User: The target is a bacterial putative 3-methyladenine DNA glycosylase.

Target sequence: MRTIGRTFFERPTVDVARGLLGKILVHGRCSGTIVETEAYLGLADGAAHASRGITERTRVIFGPPGHAYVYLIYGMHECLNLVAEPDGVPGCVLIRALEPLSGVGEMHNRRPGARLDKNLCSGPGKLTRAMGITRAQNGVDITRGDLVVRDPLCNARIEIEVTPRIGIRHCADWPLRFLIKGNPCVSVSRAAR

Starting binder: SELERYKRFAKSLKNAIEQYEEDLKEAKEAGNKKMYKGTKRQLKEIKQFYFLFLFKIFIALFQ

Co-folded model of the target and the binder:
């Protein structure tokens, strides 16, 4: 397996969101296969944090690609985004679910309410807690170090299902959620029908 | 049906294209070269995505 470099992330946001499916998110001893992502384009995309411009919170989104953007939602959950697009273009990809791969015991220690392995990382707040990802990782370079994405270099075929994004008010019908069809670790969709 | 889902997605992406076209015009009028380039890039990717769903609709109609 090889760590994915910055040129992968310099691509269009939708290409990054789709291309991350099947790749492996690694944080220290914990890892999981990325099975669900959402693209946030910024600019005219009113659901994107960057649509309101550069703030203390959103500055990382407008910067170089291949960096983590981690934020809290009302003190409840950290959400991990990976910055995409060339420097200055505010695209990012929310990681919504993983299939656990390594460090599963540690994940259960962090998530004692998860009864099954498939429930450890089946949501954006679930996976960050399981992986030990917090705002301490905000802004870190994910092309090197402890928080990285690795290419498994296998020819496994995946079928991508496209849906609207979950839990947003603006541009809610835009089909910018991508998932590995049939994977049991994908989060439960509230926007389904 | 999958055909009806593809039609809804195509309609949504057509509306998104219109929103990005307005933002592109505004960026040009404001002389904001960085915003213009970024908006133009993302408009291109939304258009490509829109045409993918038009193609999926076409295939579904002939199957």
């Amino acid at each position: 397996m090889r760590t994915i470099g910055r040129t992968f992330f310099e691509r269009p946001t939708v290409d990054v969101a789709r291309g991350l499916l099947g790749k492996i998110l690694v944080h220290g001893r914990c890892s999981g296969t990325i099975v669900e992502t959402e693209a946030y384009l910024g600019l005219a995309d009113g659901a994107a944090h960057a649509s309101r411009g550069i703030t203390e919170r959103t500055r990382v989104i407008f910067g170089p690609p291949g960096h983590a953007y981690v934020y809290l939602i009302y003190g409840m959950h950290e959400c991990l985004n990976l910055v995409a697009e060339p420097d200055g273009v505010p695209g990012c990809v929310l990681i919504r679910a993983l299939e656990p791969l390594s460090g599963v015991g540690e994940m259960h220690n962090r998530r004692p309410g998860a009864r099954l392995d498939k429930n450890l990382c089946s949501g954006p707040g679930k996976l960050t807690r399981a992986m030990g990802i917090t705002r301490a990782q905000n802004g870190v370079d994910i092309t090197r170090g402890d928080l990285v994405v690795r290419d498994p270099l296998c020819n496994a075929r995946i079928e991508i299902e496209v849906t609207p994004r979950i839990g947003i008010r603006h541009c809610a019908d835009w089909p910018l959620r991508f998932l590995i069809k049939g994977n049991p670790c994908v989060s439960v969709s509230r926007a389904a029908r | 049906s999958e055909l009806e889902r593809y039609k809804r997605f195509a309609k949504s992406l057509k509306n998104a294209i219109e929103q990005y076209e307005e933002d592109l015009k505004e960026a040009k009028e404001a002389g904001n070269k960085k915003m213009y380039k970024g908006t133009k890039r993302q408009l291109k990717e939304i258009k490509q995505f829109y045409f993918l769903f038009l193609f999926k609709i076409f295939i579904a109609l002939f199957q």

Reply: All structures and changes in binding described here are computed predictions, unconfirmed by measurement.

User: What does p.Tyr20Leu with p.Phe49Leu do to the binder?

Reply: Predicted affinity falls, so the start remains the running best. Binder Tyr20, on helix 1, hydrogen-bonds to the target's Gly42 backbone and rests against its Ala44 and Trp174. Binder Phe49, on helix 2, meets target Pro175 and Phe178. The mutant cannot be placed reliably, and neither substitution can be blamed alone.

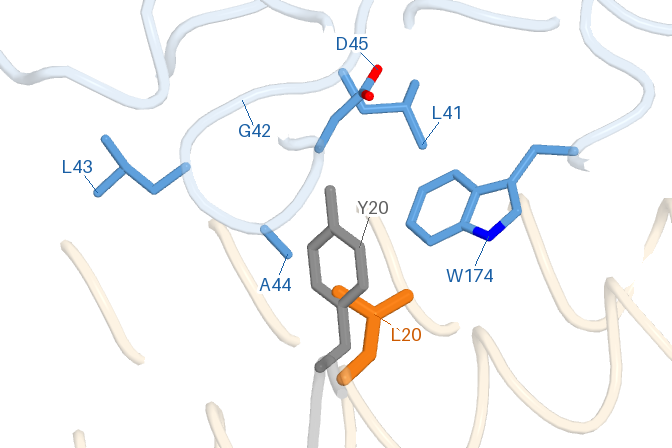
The p.Tyr20Leu site, with the old side chain gray, the new one orange, and target residues including Gly42, Ala44 and Trp174 blue. Each close-up shows one of several predicted models, with close polar atoms joined by dashes; the discussion ignores those that don't recur across predictions.

User: And p.Arg41Ser?

Reply: The predicted effect is negative, so it is dropped. Binder Arg41 forms a salt bridge with target Glu85 and hydrogen-bonds to the target's Glu10 backbone. Serine probably lacks the necessary reach and charge, though its own contacts are uncertain.

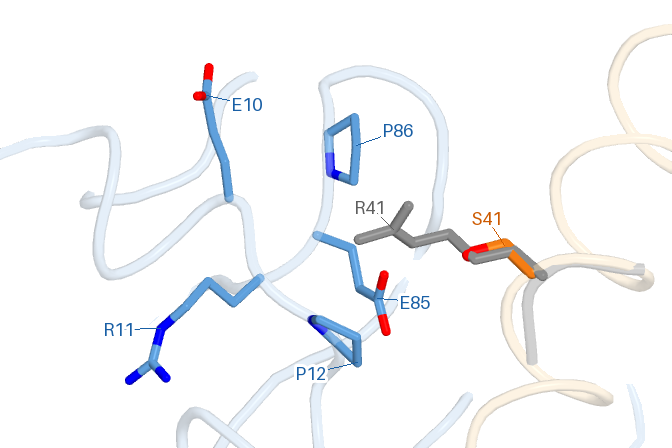
The p.Arg41Ser mutant laid onto the earlier pose, near target Glu10, Glu85 and Pro86.

User: What about p.Arg5Gln with p.Gln19Trp?

Reply: The pair is predicted to destabilize the complex and is discarded. Binder Arg5 hydrogen-bonds to the target's Val162 backbone, while binder Gln19 only grazes target Ala44, Cys171 and Trp174. Without a dependable mutant structure, the cause stays open.

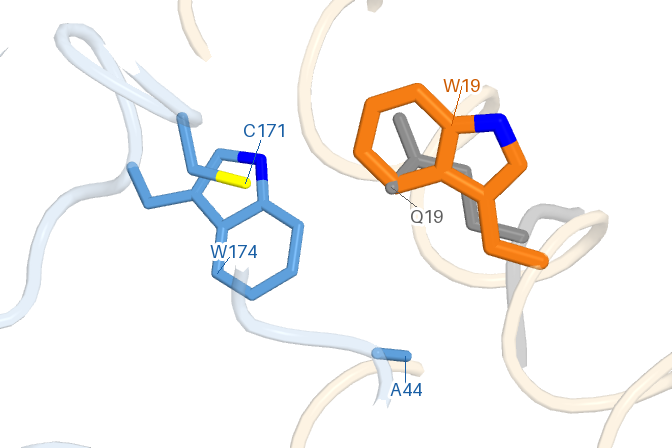
The p.Gln19Trp site beside target Ala44, Cys171 and Trp174.

User: How does p.Asp23Trp with p.Gln42His fare?

Reply: Predicted affinity falls, and neither is kept. Binder Asp23 and Gln42 hydrogen-bond to the backbone of target Ala44 and Leu41, respectively. Rigid rings might disrupt those bonds, but the mutant's position is too uncertain to tell.

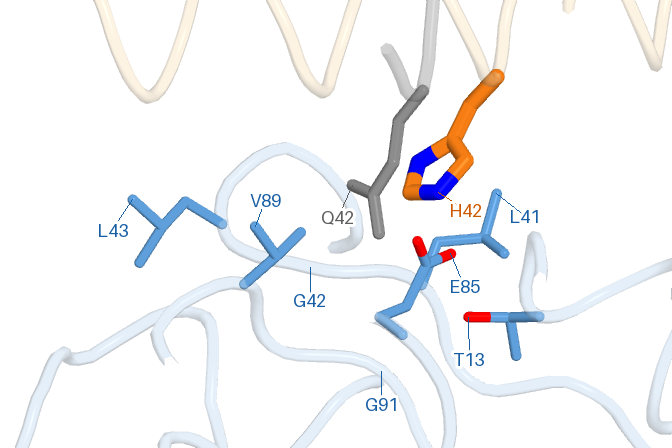
The p.Gln42His site with target Leu41, Leu43 and Val89.

User: What happens with p.Tyr20Phe?

Reply: Predicted affinity rises, making this the running best. Removing the hydroxyl costs the bond to target Gly42, but the ring keeps target Ala44 and Trp174 and adds Leu41, suggesting a better fit to this nonpolar patch. Binder Gln19 and Gln42 also gain hydrogen bonds to the target backbone.

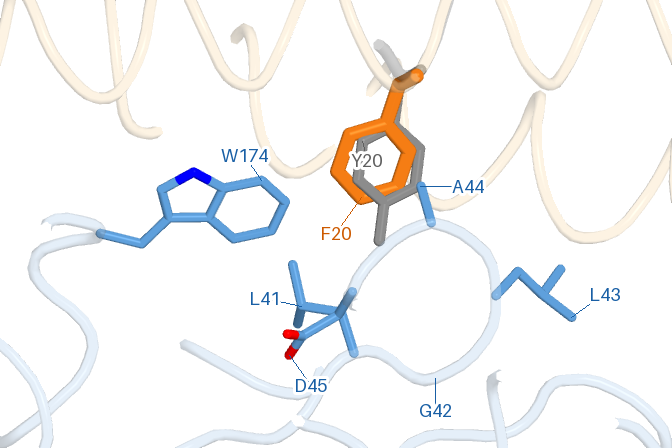
The p.Tyr20Phe site among target Leu41, Ala44 and Trp174.

User: And p.Asp23Tyr with p.Phe49Leu?

Reply: The predicted effect is positive, and both carry forward. Binder Tyr23 covers target Leu43 as well as Ala44, whereas binder Leu49 only brushes the target's Pro175 and Leu176, where phenylalanine sits snugly. The added nonpolar contact may outweigh that loss, but the contributions are not separated.

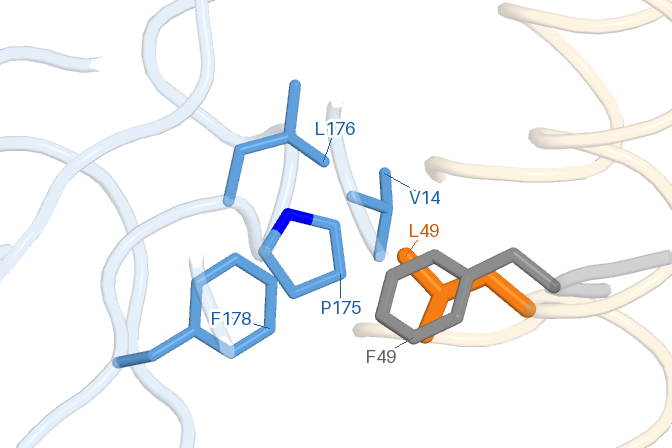
The p.Phe49Leu site facing target Val14, Pro175, Leu176 and Phe178.

User: What of p.Phe9Tyr with p.Glu45Ala?

Reply: Together they are predicted to stabilize the complex, and they join the running best. The binder's ring at position 9 trades target Val162 for Thr163 while keeping Pro164 and Pro175. Binder Ala45 gives up backbone hydrogen bonds but retains target Pro12 and removes a negative charge near target Glu85, which now hydrogen-bonds to binder Gln42. Reduced repulsion may contribute.

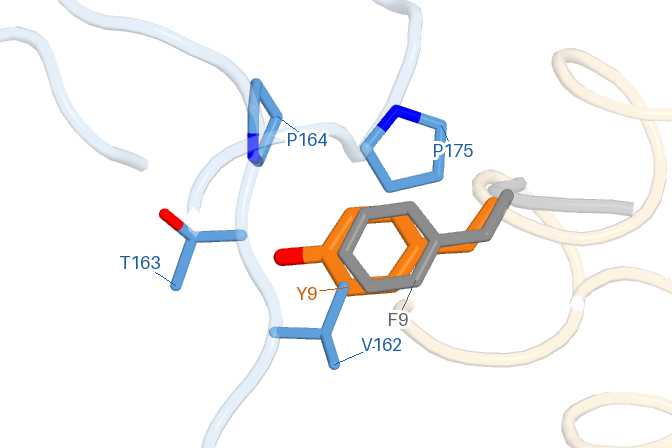
The p.Phe9Tyr site alongside target Val162, Thr163, Pro164 and Pro175.

User: How about p.Tyr23Phe with p.Gln42Phe?

Reply: Predicted affinity falls, so the running best stands. The binder adopts another pose: its residue 23 leaves target Leu43 and Ala44 for Val162 and Pro175. Its residue 42 exchanges hydrogen bonds with target Glu85 and Pro90 for nonpolar contacts around Trp174.

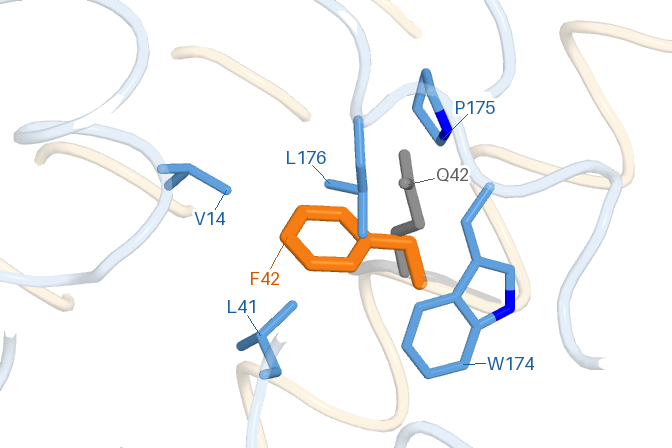
The p.Gln42Phe site near target Leu41, Trp174 and Pro175, with the old binder laid onto the new pose.

User: What does p.Gln42Met do?

Reply: Its predicted effect is strongly negative, and it is rejected. Methionine cannot reproduce the amide's hydrogen bonds to target Glu85 and the Pro90 backbone. The binder shifts, bringing its Met42 against target Trp174, Pro175 and Leu176, which suggests glutamine helps set the orientation.

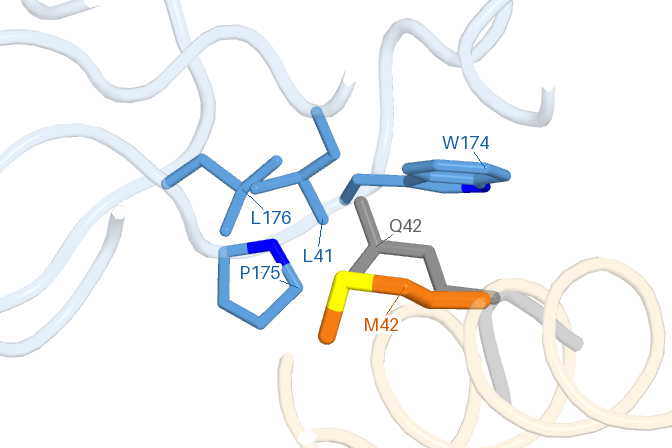
The p.Gln42Met site by target Trp174, Pro175 and Leu176, with the old binder superposed on the new pose.

User: And p.Tyr9Arg?

Reply: Predicted affinity is essentially unchanged, so binder Tyr9 stays. Arginine still lies against target Pro164 and Pro175 and adds hydrogen bonds to the target backbone at Val162 and Arg193. These may merely replace bonds to water.

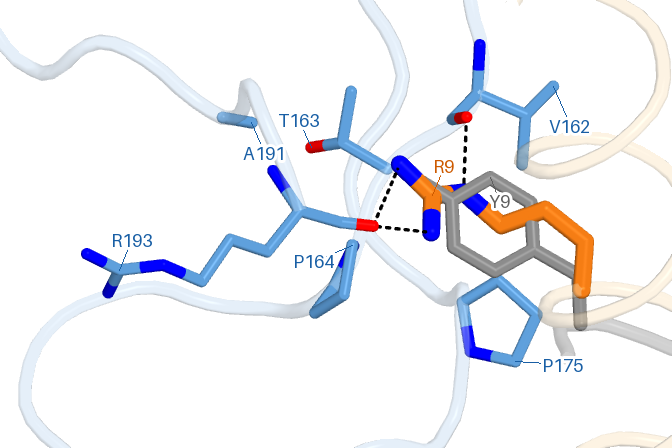
The p.Tyr9Arg site with target Val162, Pro164, Pro175 and Arg193.

User: What comes of p.Ala45Ile with p.Leu49Val?

Reply: The pair is predicted to destabilize the complex severely and is dropped. Binder Ala45 touches target Pro12, and binder Leu49 now meets target Phe178. Both replacements are beta-branched and may fit the helix poorly, but no trustworthy pose supports an explanation.

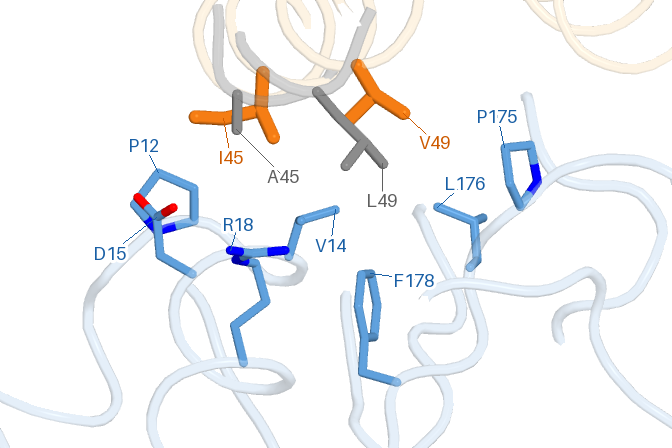
The p.Ala45Ile and p.Leu49Val sites opposite target Pro12, Val14 and Phe178.

User: How does p.Gln19Lys fare?

Reply: Predicted affinity rises, and lysine enters the running best. Like glutamine, it hydrogen-bonds to the target's Ala44 backbone and leans on its Trp174, but it also nestles against that alanine. Its longer hydrocarbon stretch may explain the gain.

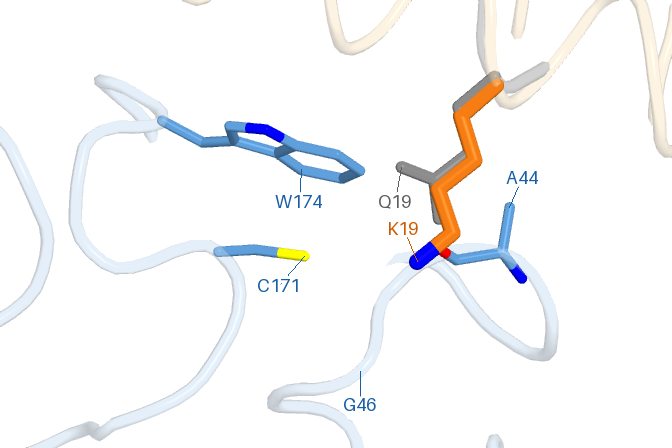
The p.Gln19Lys site next to target Ala44 and Trp174.

User: What about p.Ser12Ala with p.Gln42Met?

Reply: Predicted affinity falls steeply, so neither stays. Binder Ser12 hydrogen-bonds to the side chain and backbone of target Asp173. In the reoriented mutant, alanine meets target Val89 and methionine moves to target Trp174. Methionine alone is already costly, leaving alanine's share unknown.

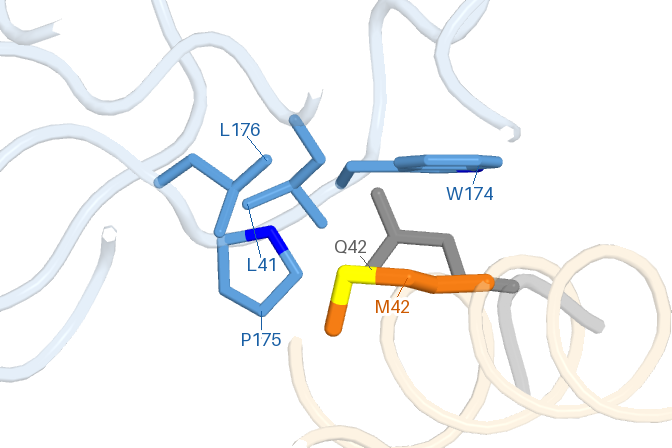
The p.Gln42Met site near target Trp174 and Leu176, with the old binder overlaid on the new pose.

User: And p.Arg41Ser with p.Gln42Met?

Reply: The predicted effect is strongly negative, and both are discarded. The binder's hydrogen bonds from these positions to target Glu10, Glu85 and Pro90 vanish as the pose changes. Serine only skims target Asp173 and Trp174, while methionine settles on target Trp174, Pro175 and Leu176.

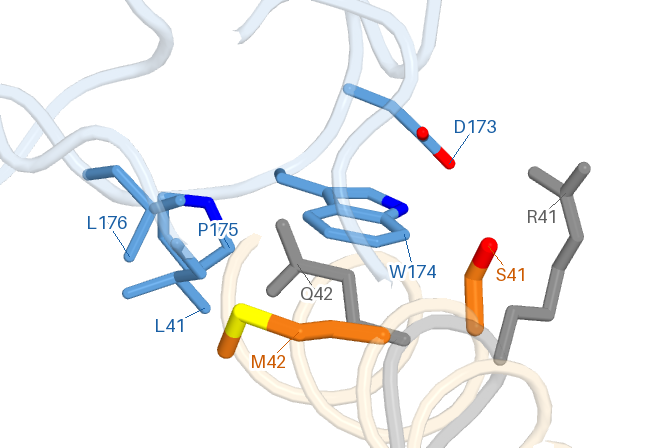
The p.Arg41Ser and p.Gln42Met sites by target Asp173 and Trp174, with the old binder laid onto the new pose.

User: What does p.Gln42Met do alone, now that the binder has Lys19?

Reply: Predicted affinity again falls sharply, so glutamine stays. The binder makes the same trade of hydrogen bonds for the nonpolar patch around target Trp174, with no apparent rescue by lysine.

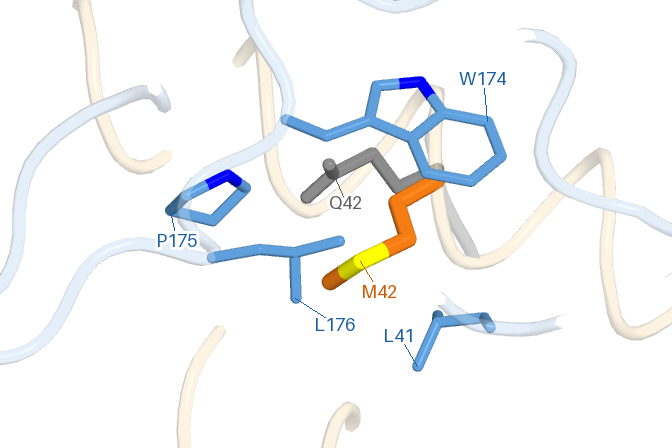
The p.Gln42Met site beside target Leu41 and Trp174, with the old binder aligned to the new pose.

User: How about p.Phe20Val with p.Tyr23Met?

Reply: This mutant is predicted to stabilize the complex and becomes the running best. Binder Val20 loses the ring's packing and hardly reaches target Ala44. Binder Met23 retains target Leu43 and Ala44 without tyrosine's backbone hydrogen bond. Binder Asn15 gains a hydrogen bond to target Trp174, but binder Lys19 and Lys34 lose their bonds to the target backbone, so the contacts do not readily explain the gain.

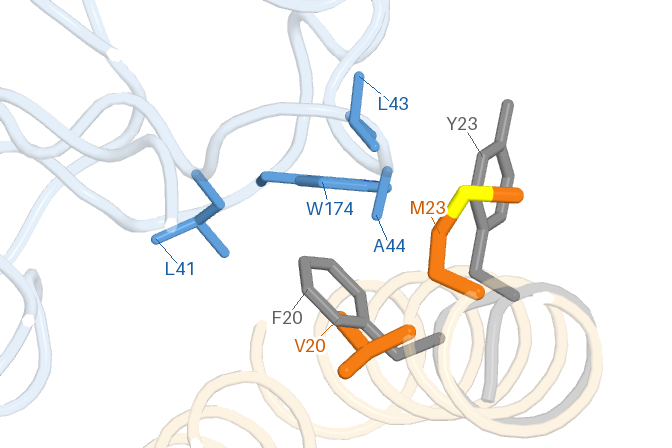
The p.Phe20Val and p.Tyr23Met sites with target Leu41, Leu43, Ala44 and Trp174.

User: And p.Leu24Ala with p.Ile46Val?

Reply: The predicted effect is about neutral, and neither is adopted. Binder position 24 makes no lasting target contact either way. Shortening binder Ile46 loosens its contact with target Leu41, seemingly at little cost.

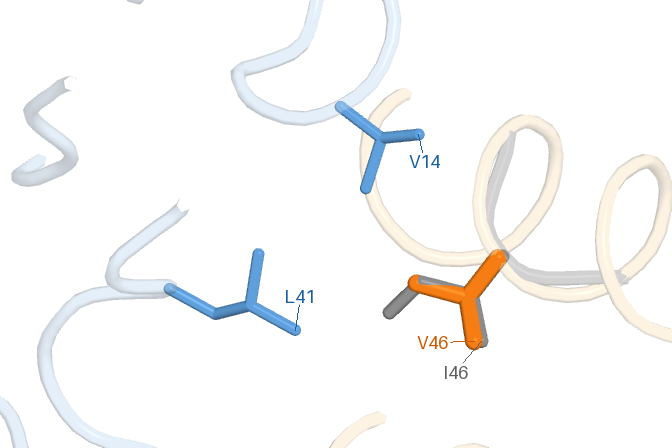
The p.Ile46Val site near target Val14 and Leu41.

User: Which design is best overall?

Reply: It combines p.Phe9Tyr, p.Gln19Lys, p.Tyr20Val, p.Asp23Met, p.Glu45Ala and p.Phe49Leu, with predicted affinity far above the start and a confidently modelled interface.

Its sequence is: SELERYKRYAKSLKNAIEKVEEMLKEAKEAGNKKMYKGTKRQLKAIKQLYFLFLFKIFIALFQ

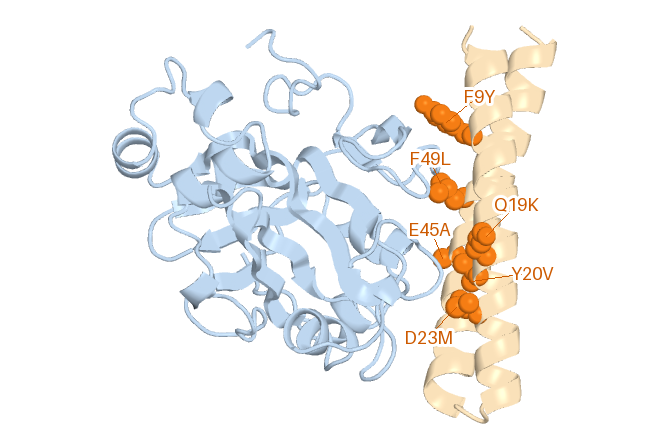
The whole final complex, with the target pale blue, the binder pale orange, and side chains that differ from the start as orange spheres.

User: What does this target want from a binder?

Reply: The predictions favor polar anchors amid nonpolar packing. The clearest anchors are binder Gln42, whose amide bonds to target Glu85, and binder Arg41, which reaches the target's Glu10 backbone. Binder Ser12 and Asn15 bond to target Asp173 and Trp174, though their individual value is untested.

For packing, the predictions favor binder Lys19 along target Trp174, an aromatic or long side chain at binder position 9 over target Pro164 and Pro175, and methionine or tyrosine at binder position 23 over target Leu43 and Ala44. Binder position 20 depends on context: phenylalanine helps alone, valine succeeds alongside Met23, and leucine loses alongside Leu49. Small, uncharged Ala45 and nonpolar Leu49 appear to suit the binder's second helix.

The predictions argue against shortening binder Arg41 to serine, pairing Ile45 with Val49, and above all replacing Gln42 with a hydrophobic side chain.